# A nanobody against a basic surface of holo-[acyl-carrier-protein] synthase

Arginine and lysine pose a double problem for a binder, because each carries a positive charge at the end of a flexible hydrocarbon stem. At this site on holo-[acyl-carrier-protein] synthase from Chlorobiaceae, they lay among aromatic, aliphatic and acidic residues on helices and loops. Covering such a surface means fitting its nonpolar parts while compensating its charged groups for the water they lose.

Target sequence: MAIVQEIGMDIINVDRIRTSCNRYGDRFLMKILTENEIALCRKKADMTQSVAARFAAKEALSKALGCGISKQFNWHSVEILNNPEGKPFVRVIDKHSPLSEASISISLSHDKQYATAVVLVS

Starting nanobody (VHH) sequence: EVQLLESGGGEVQPGGSLRLSCAASGFTLSPLLMSWYRQAPGKQREWVSTIISSGSTRYAESVKGRFTISRDNAKNTLYLQMSSLRAEDTAVYYCAALNVFSPIGDEIEYWGQGTLVTVKP

Modelled complex:
Amino acid sequence: MAIVQEIGMDIINVDRIRTSCNRYGDRFLMKILTENEIALCRKKADMTQSVAARFAAKEALSKALGCGISKQFNWHSVEILNNPEGKPFVRVIDKHSPLSEASISISLSHDKQYATAVVLVS
Amino acid sequence: EVQLLESGGGEVQPGGSLRLSCAASGFTLSPLLMSWYRQAPGKQREWVSTIISSGSTRYAESVKGRFTISRDNAKNTLYLQMSSLRAEDTAVYYCAALNVFSPIGDEIEYWGQGTLVTVKP
């Protein structure tokens, strides 16, 4: 049985993500997402909600780690993907990170106005 | 004091090649997302390619396989190697930088003045 060591949470206004996507286009997506994540989000009817949820997840992880978005943990240190059943999970890109040995659980939710994420690191 | 300066533009025949450079001063490229854009006469500016600090790249479909973006962090310089050039590649090419650590809504963005590439028929 894993013992949870850290918890992080974030909420984001979807319209703020939409504004950045409109202004910066693909540069904004590449700022905060990996190619695999962009491909996943582009399959959605409303891509912006899926982008916002992944943004919230990465912010939540940065809070759980206590470092914020930085050189130690940035937008591309992880990617949030879906298993075949559609459940979100975290894949660690930086294999030299302490996160590569951690168990990370996430839950995502969104509606038309907000996207939220909760992460547990153990 | 922060500047992006493009160079390397010029006239070229169809099928030819050019290498564009973008030298940064007043800041380091290392934390930045670097991009090339282009604007043909009478058209909206369009994205061409982006490279992030880790080296991952993306290309517009219209240039994929023909253009290669790269960066030299030691020289603080971004490059665009263009090959198999076509008439539709004629445009002013712009270098742009986006600070990936700035907050959403307060993104810090830098643009160069552009360099003209003309592909003659």

All structures were computed, and each change in binding reflects how a structure prediction model rated that variant's interface, not a measurement. Residues are numbered sequentially along each chain, without an antibody numbering scheme. Each trial made one edit to the baseline, the best design up to that point.

## CDR1 and its surroundings

In trial 1, P31→D in CDR1 ranked higher than the starting design and became the baseline. Proline had made no steady contact, whereas aspartate formed a salt bridge with target K71. Binder F101 also settled against that lysine, while binder V100 left target K31. The new charge pair was the likely benefit.

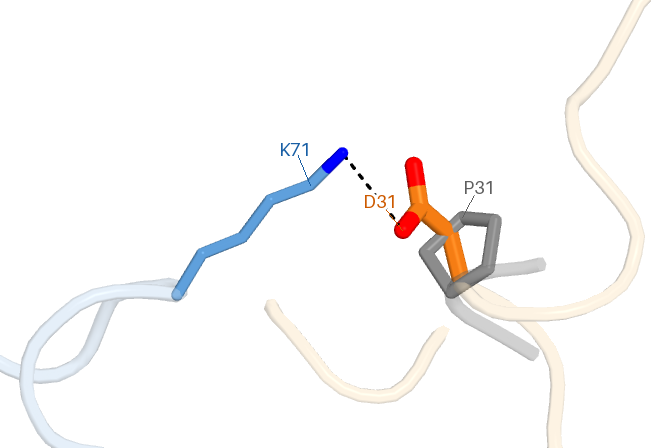
P31→D beside target K71, with the old side chain in gray, the new one in orange and the target in blue. The close-ups each come from a single predicted structure, whose polar contacts are dashed; some don't hold up in repeat predictions, and the text doesn't count them.

Trial 2 made the CDR1 edit L33→V, which strengthened predicted binding and was kept. Leucine had rested against target R27, M30 and K31, and valine gave up only M30. Binder S102 gained a further hydrogen bond to target K31, so the shorter side chain may have let nearby groups seat better.

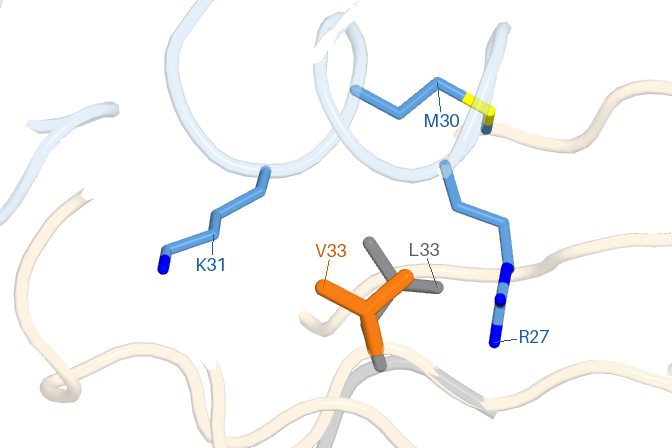
L33→V with target R27, M30 and K31.

Next door, L32→Y ranked far lower in trial 3. Leucine had no steady target contact, and with tyrosine the nanobody could not be placed with confidence. The contacts did not explain this, although the larger ring may have disturbed the shape of CDR1.

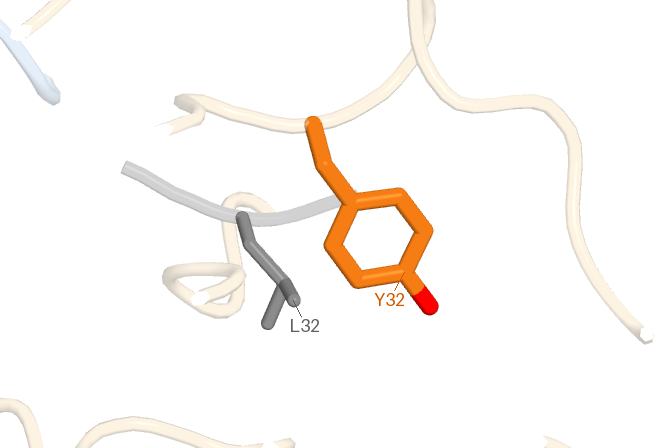
L32→Y, with no target residue near enough to draw.

## The middle of CDR3 and the start of CDR2

With F101→A in trial 4, the modelled interaction got weaker. This CDR3 phenylalanine had lain across target loop residues I69, S70 and K71, where alanine found no steady hold. Binder D31 lost its salt bridge, and binder V100 traded a backbone hydrogen bond to target W75 for packing against F28 and K31. The ring probably helped position its neighbours.

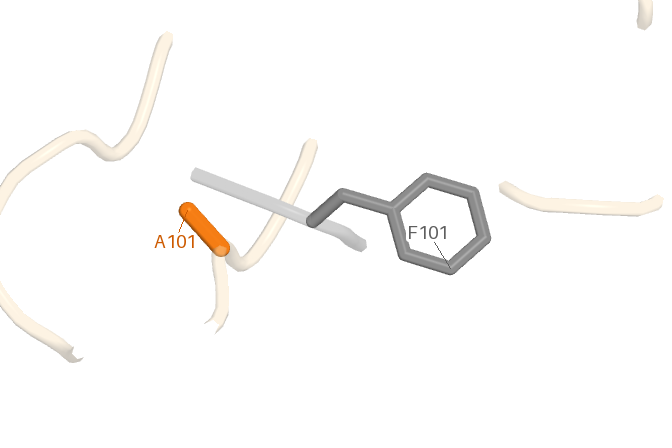
F101→A, with the old binder laid onto the new pose and no target residue near enough to draw.

In trial 5, the CDR3 edit I104→Y greatly underperformed in silico. Isoleucine had nestled against target R16, I17, F28 and F55, with a backbone hydrogen bond to R16. The tyrosine variant had no reliable pose, suggesting that this largely nonpolar patch could not accommodate a longer, hydroxyl-tipped side chain.

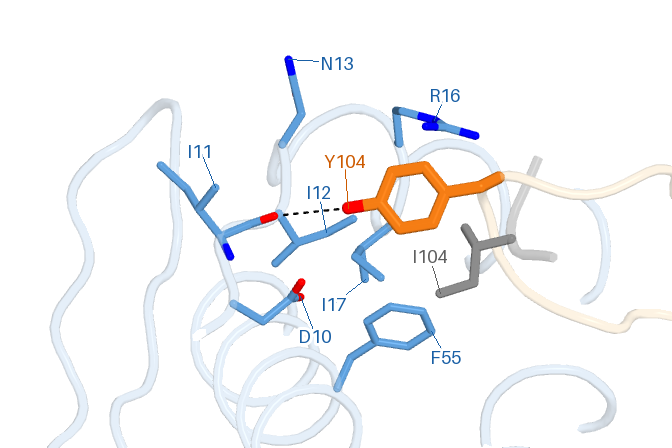
I104→Y among target residues including R16, I17 and F55.

S102→M, also in CDR3, lowered predicted affinity in trial 6. Serine had held target K31 through hydrogen bonding that included the backbone. Methionine made no lasting contact, and binder F101 slipped off target I69. A small polar group appeared to fit here better than a long nonpolar one.

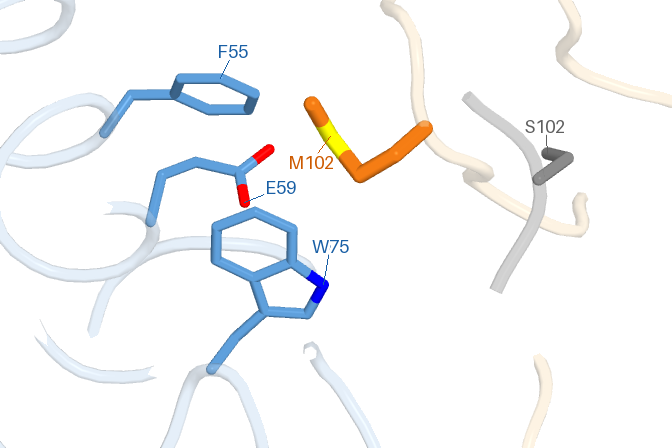
S102→M near target F55, E59 and W75, with the old binder laid onto the new pose.

Trial 7, T50→A in CDR2, left the ranking about level and was not carried forward. Threonine had touched target R27 and M30, while alanine reached only M30. Elsewhere, binder W47 met target D26 and binder F101 lost target I69. The threonine hydroxyl seemed dispensable.

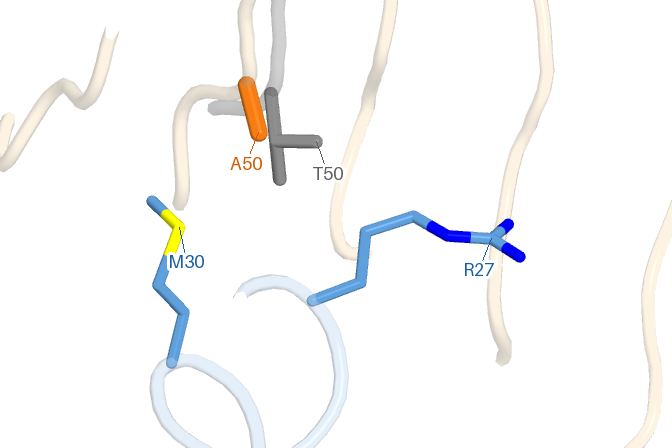
T50→A with target R27 and M30.

## The flanks of CDR3 and the CDR1 side

The CDR3 edit I108→E outperformed the baseline in silico in trial 8 and was retained. Neither residue made steady contact with the target, so the contacts offered no explanation. An added negative charge may have complemented the basic surface from a distance.

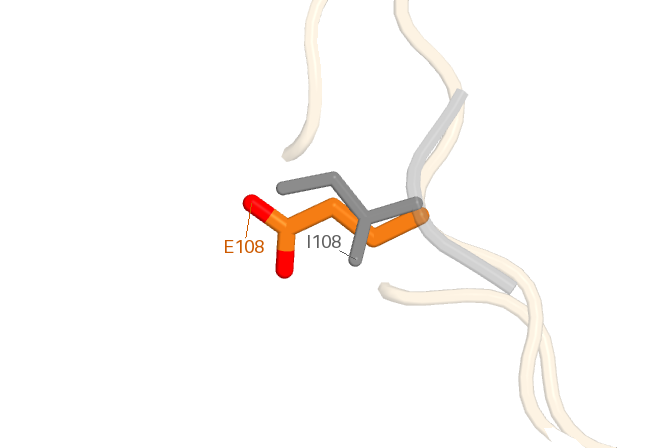
I108→E, with no target residue near enough to draw.

Trial 9 introduced S35→A in CDR1, and predicted binding was much weaker. Serine had only grazed target R27, whereas alanine packed against it. Binder W47 and R58 gained packing with target D26 and E35, respectively, and binder F101 lost target K71. These shifts did not account for so large a drop. The hydroxyl may have had a structural role within the nanobody.

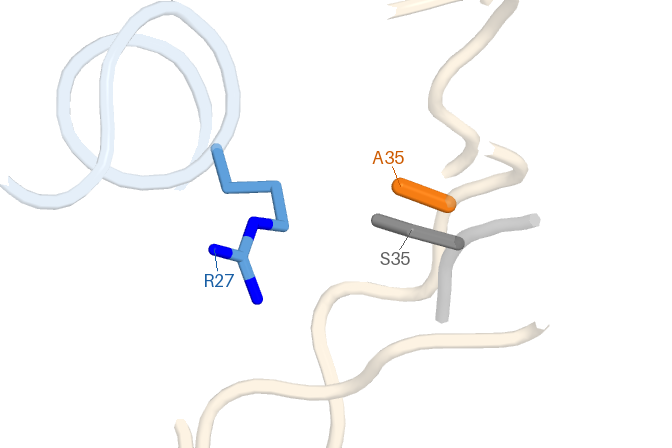
S35→A beside target R27.

L98→V, early in CDR3, ranked far lower in trial 10. Leucine had leaned on target Y24 and R27, but valine merely brushed R27 and K31, and binder I104 lost its packing with target R16. The substitution favored at binder position 33 apparently removed necessary reach here.

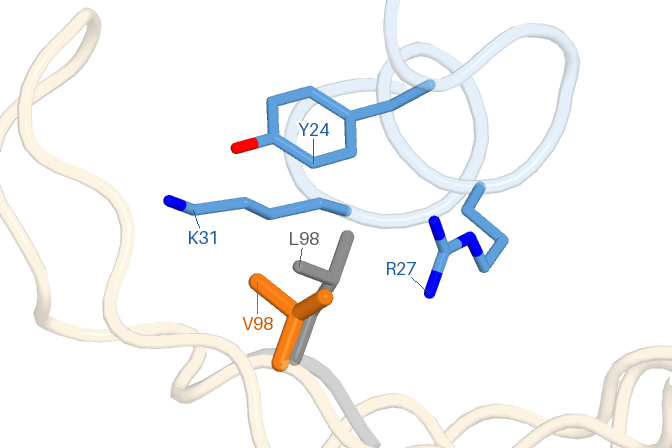
L98→V with target Y24, R27 and K31.

In trial 11, D31→S in CDR1 made the modelled interaction much weaker. The salt bridge to target K71 disappeared, as did the contact between binder F101 and that lysine. Serine, like the original proline, had no steady partner, which suggested that the position needed a negative charge and that polarity alone was insufficient.

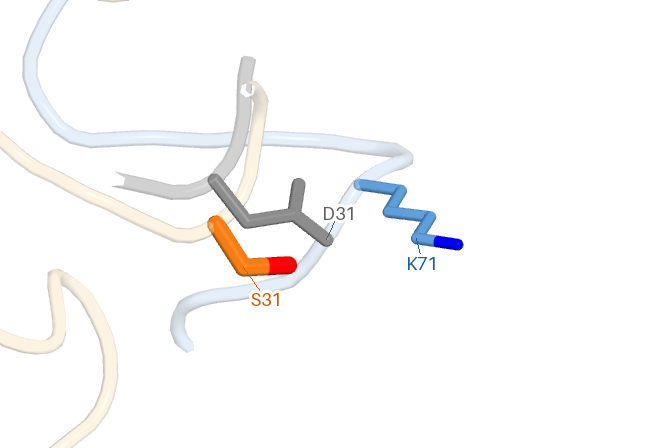
D31→S beside target K71.

At the base of CDR3, A96→E underperformed in silico in trial 12. Alanine had scarcely reached target R27, while glutamate packed against it and formed a salt bridge. The added contacts did not explain the result. Burying a larger, charged group beside an arginine already paired with binder E109 may have cost more than it returned.

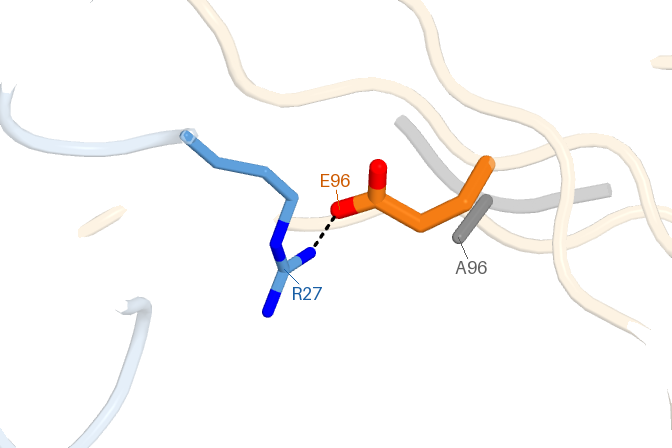
A96→E beside target R27.

Trial 13 placed E109→L at the other end of CDR3, and predicted affinity was far lower. Glutamate had formed a salt bridge with target R27, and the leucine variant yielded no dependable arrangement of the complex. That charge pair was probably an anchor that a hydrocarbon side chain could not replace.

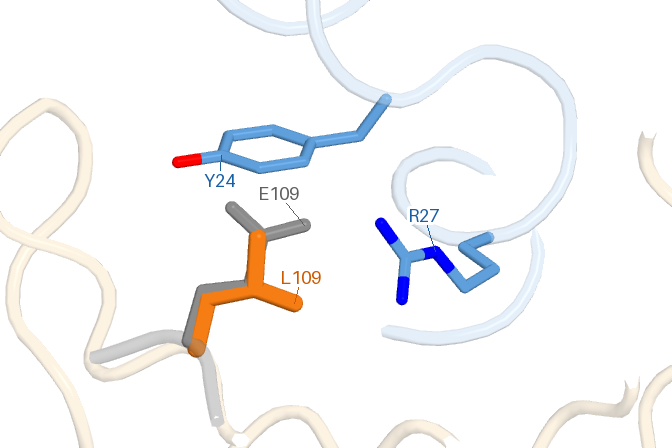
E109→L with target Y24 and R27.

## CDR3 along the target's helices and loops

S102→D ranked far lower than the baseline in trial 14. Serine's hydrogen bonding to target K31 was lost, and aspartate sat close to the similarly charged target E59. Binder D31 lost its salt bridge, and binder V100 its backbone hydrogen bond to target W75. Both methionine and aspartate thus forfeited serine's bonds, and repulsion plausibly made aspartate the costlier replacement.

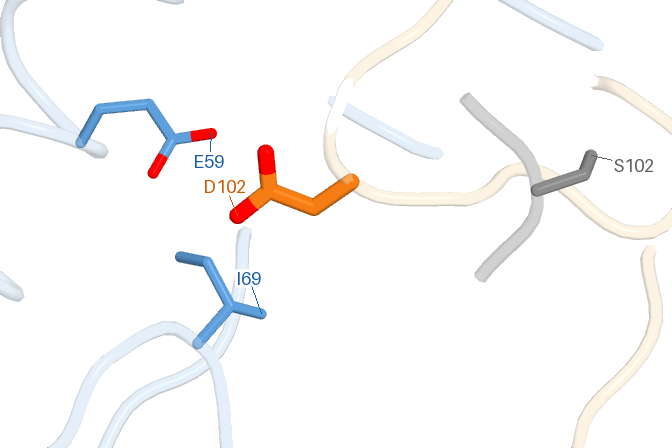
S102→D near target E59 and I69, with the old binder laid onto the new pose.

With G105→D in trial 15, predicted binding was stronger, and the variant became the baseline. Glycine had only skimmed target S20, whereas aspartate formed a salt bridge with target R16. Binder I104 lost its backbone hydrogen bond to that arginine, while binder N99 gained one to target K31. Unlike the acid at binder position 96, this one met an arginine with no other salt bridge to the nanobody, which may explain the difference.

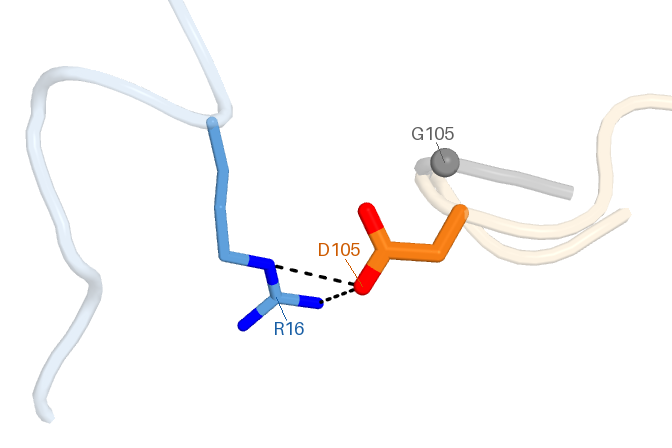
G105→D beside target R16.

In trial 16, E107→W sharply weakened the modelled interaction. Glutamate had both rested on target Y24 and paired with target K31. Tryptophan kept Y24 and added target F28 but lost the salt bridge, and binder R58 stopped packing against target D26. Extra aromatic surface seemed a poor exchange for the lysine's charge partner.

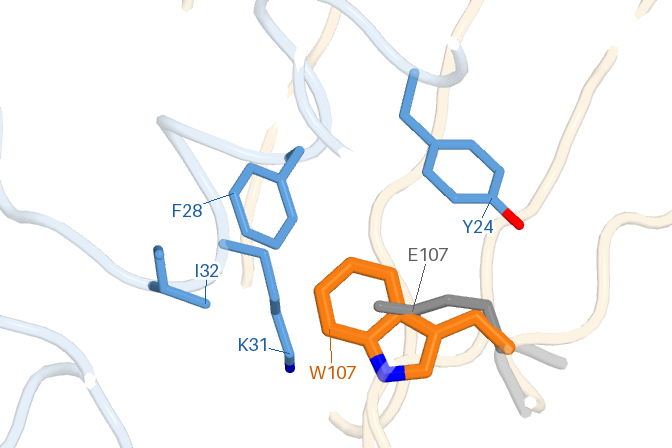
E107→W with target Y24, F28, K31 and I32.

F101→Y left predicted affinity essentially unchanged in trial 17, so the baseline kept phenylalanine. Tyrosine covered the same target residues, I69, S70 and K71, although binder I52 lost contact with target H76. Set beside the alanine variant, this suggested that the ring mattered and the hydroxyl was merely tolerated.

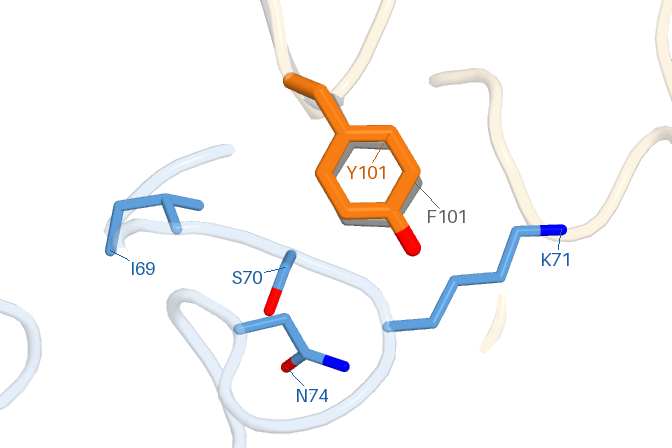
F101→Y with target I69, S70, K71 and N74.

## The interface as a whole

The best design was that of trial 15. It combined P31→D, L33→V, G105→D and I108→E, ranked far higher than the start and had a confidently predicted interface.

Final nanobody sequence: EVQLLESGGGEVQPGGSLRLSCAASGFTLSDLVMSWYRQAPGKQREWVSTIISSGSTRYAESVKGRFTISRDNAKNTLYLQMSSLRAEDTAVYYCAALNVFSPIDDEEEYWGQGTLVTVKP

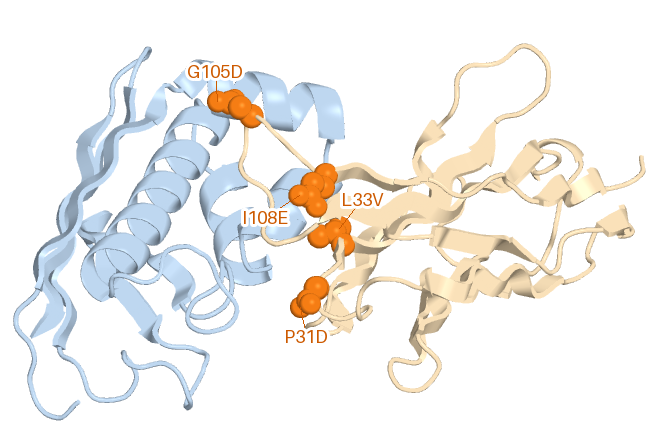
The final complex, with the target in pale blue, the binder in pale orange and the side chains that differ from the start as orange spheres.

The predictions favored an acidic partner for the target's main basic residues: binder D31 for target K71, D105 for R16, E107 for K31 and E109 for R27. Glutamate was also preferred to isoleucine at binder position 108, without a steady contact.

Between these charge pairs, they favored side chains of particular sizes: an aromatic ring at binder position 101, isoleucine at 104, leucine at 98, valine at 33 and serine at 35 and 102. Position 50 accepted threonine or alanine. Binder Y37, I52, R58, N99 and V100 also contacted the target but were never varied.

The changes to avoid, by these predictions, were tyrosine at binder position 32 or 104, removal of an interfacial acid or serine hydroxyl, and trimming at 98 or 101. Added negative charge was favored only in suitable places, and it ranked lower when set beside target E59 or offered to the already paired target R27.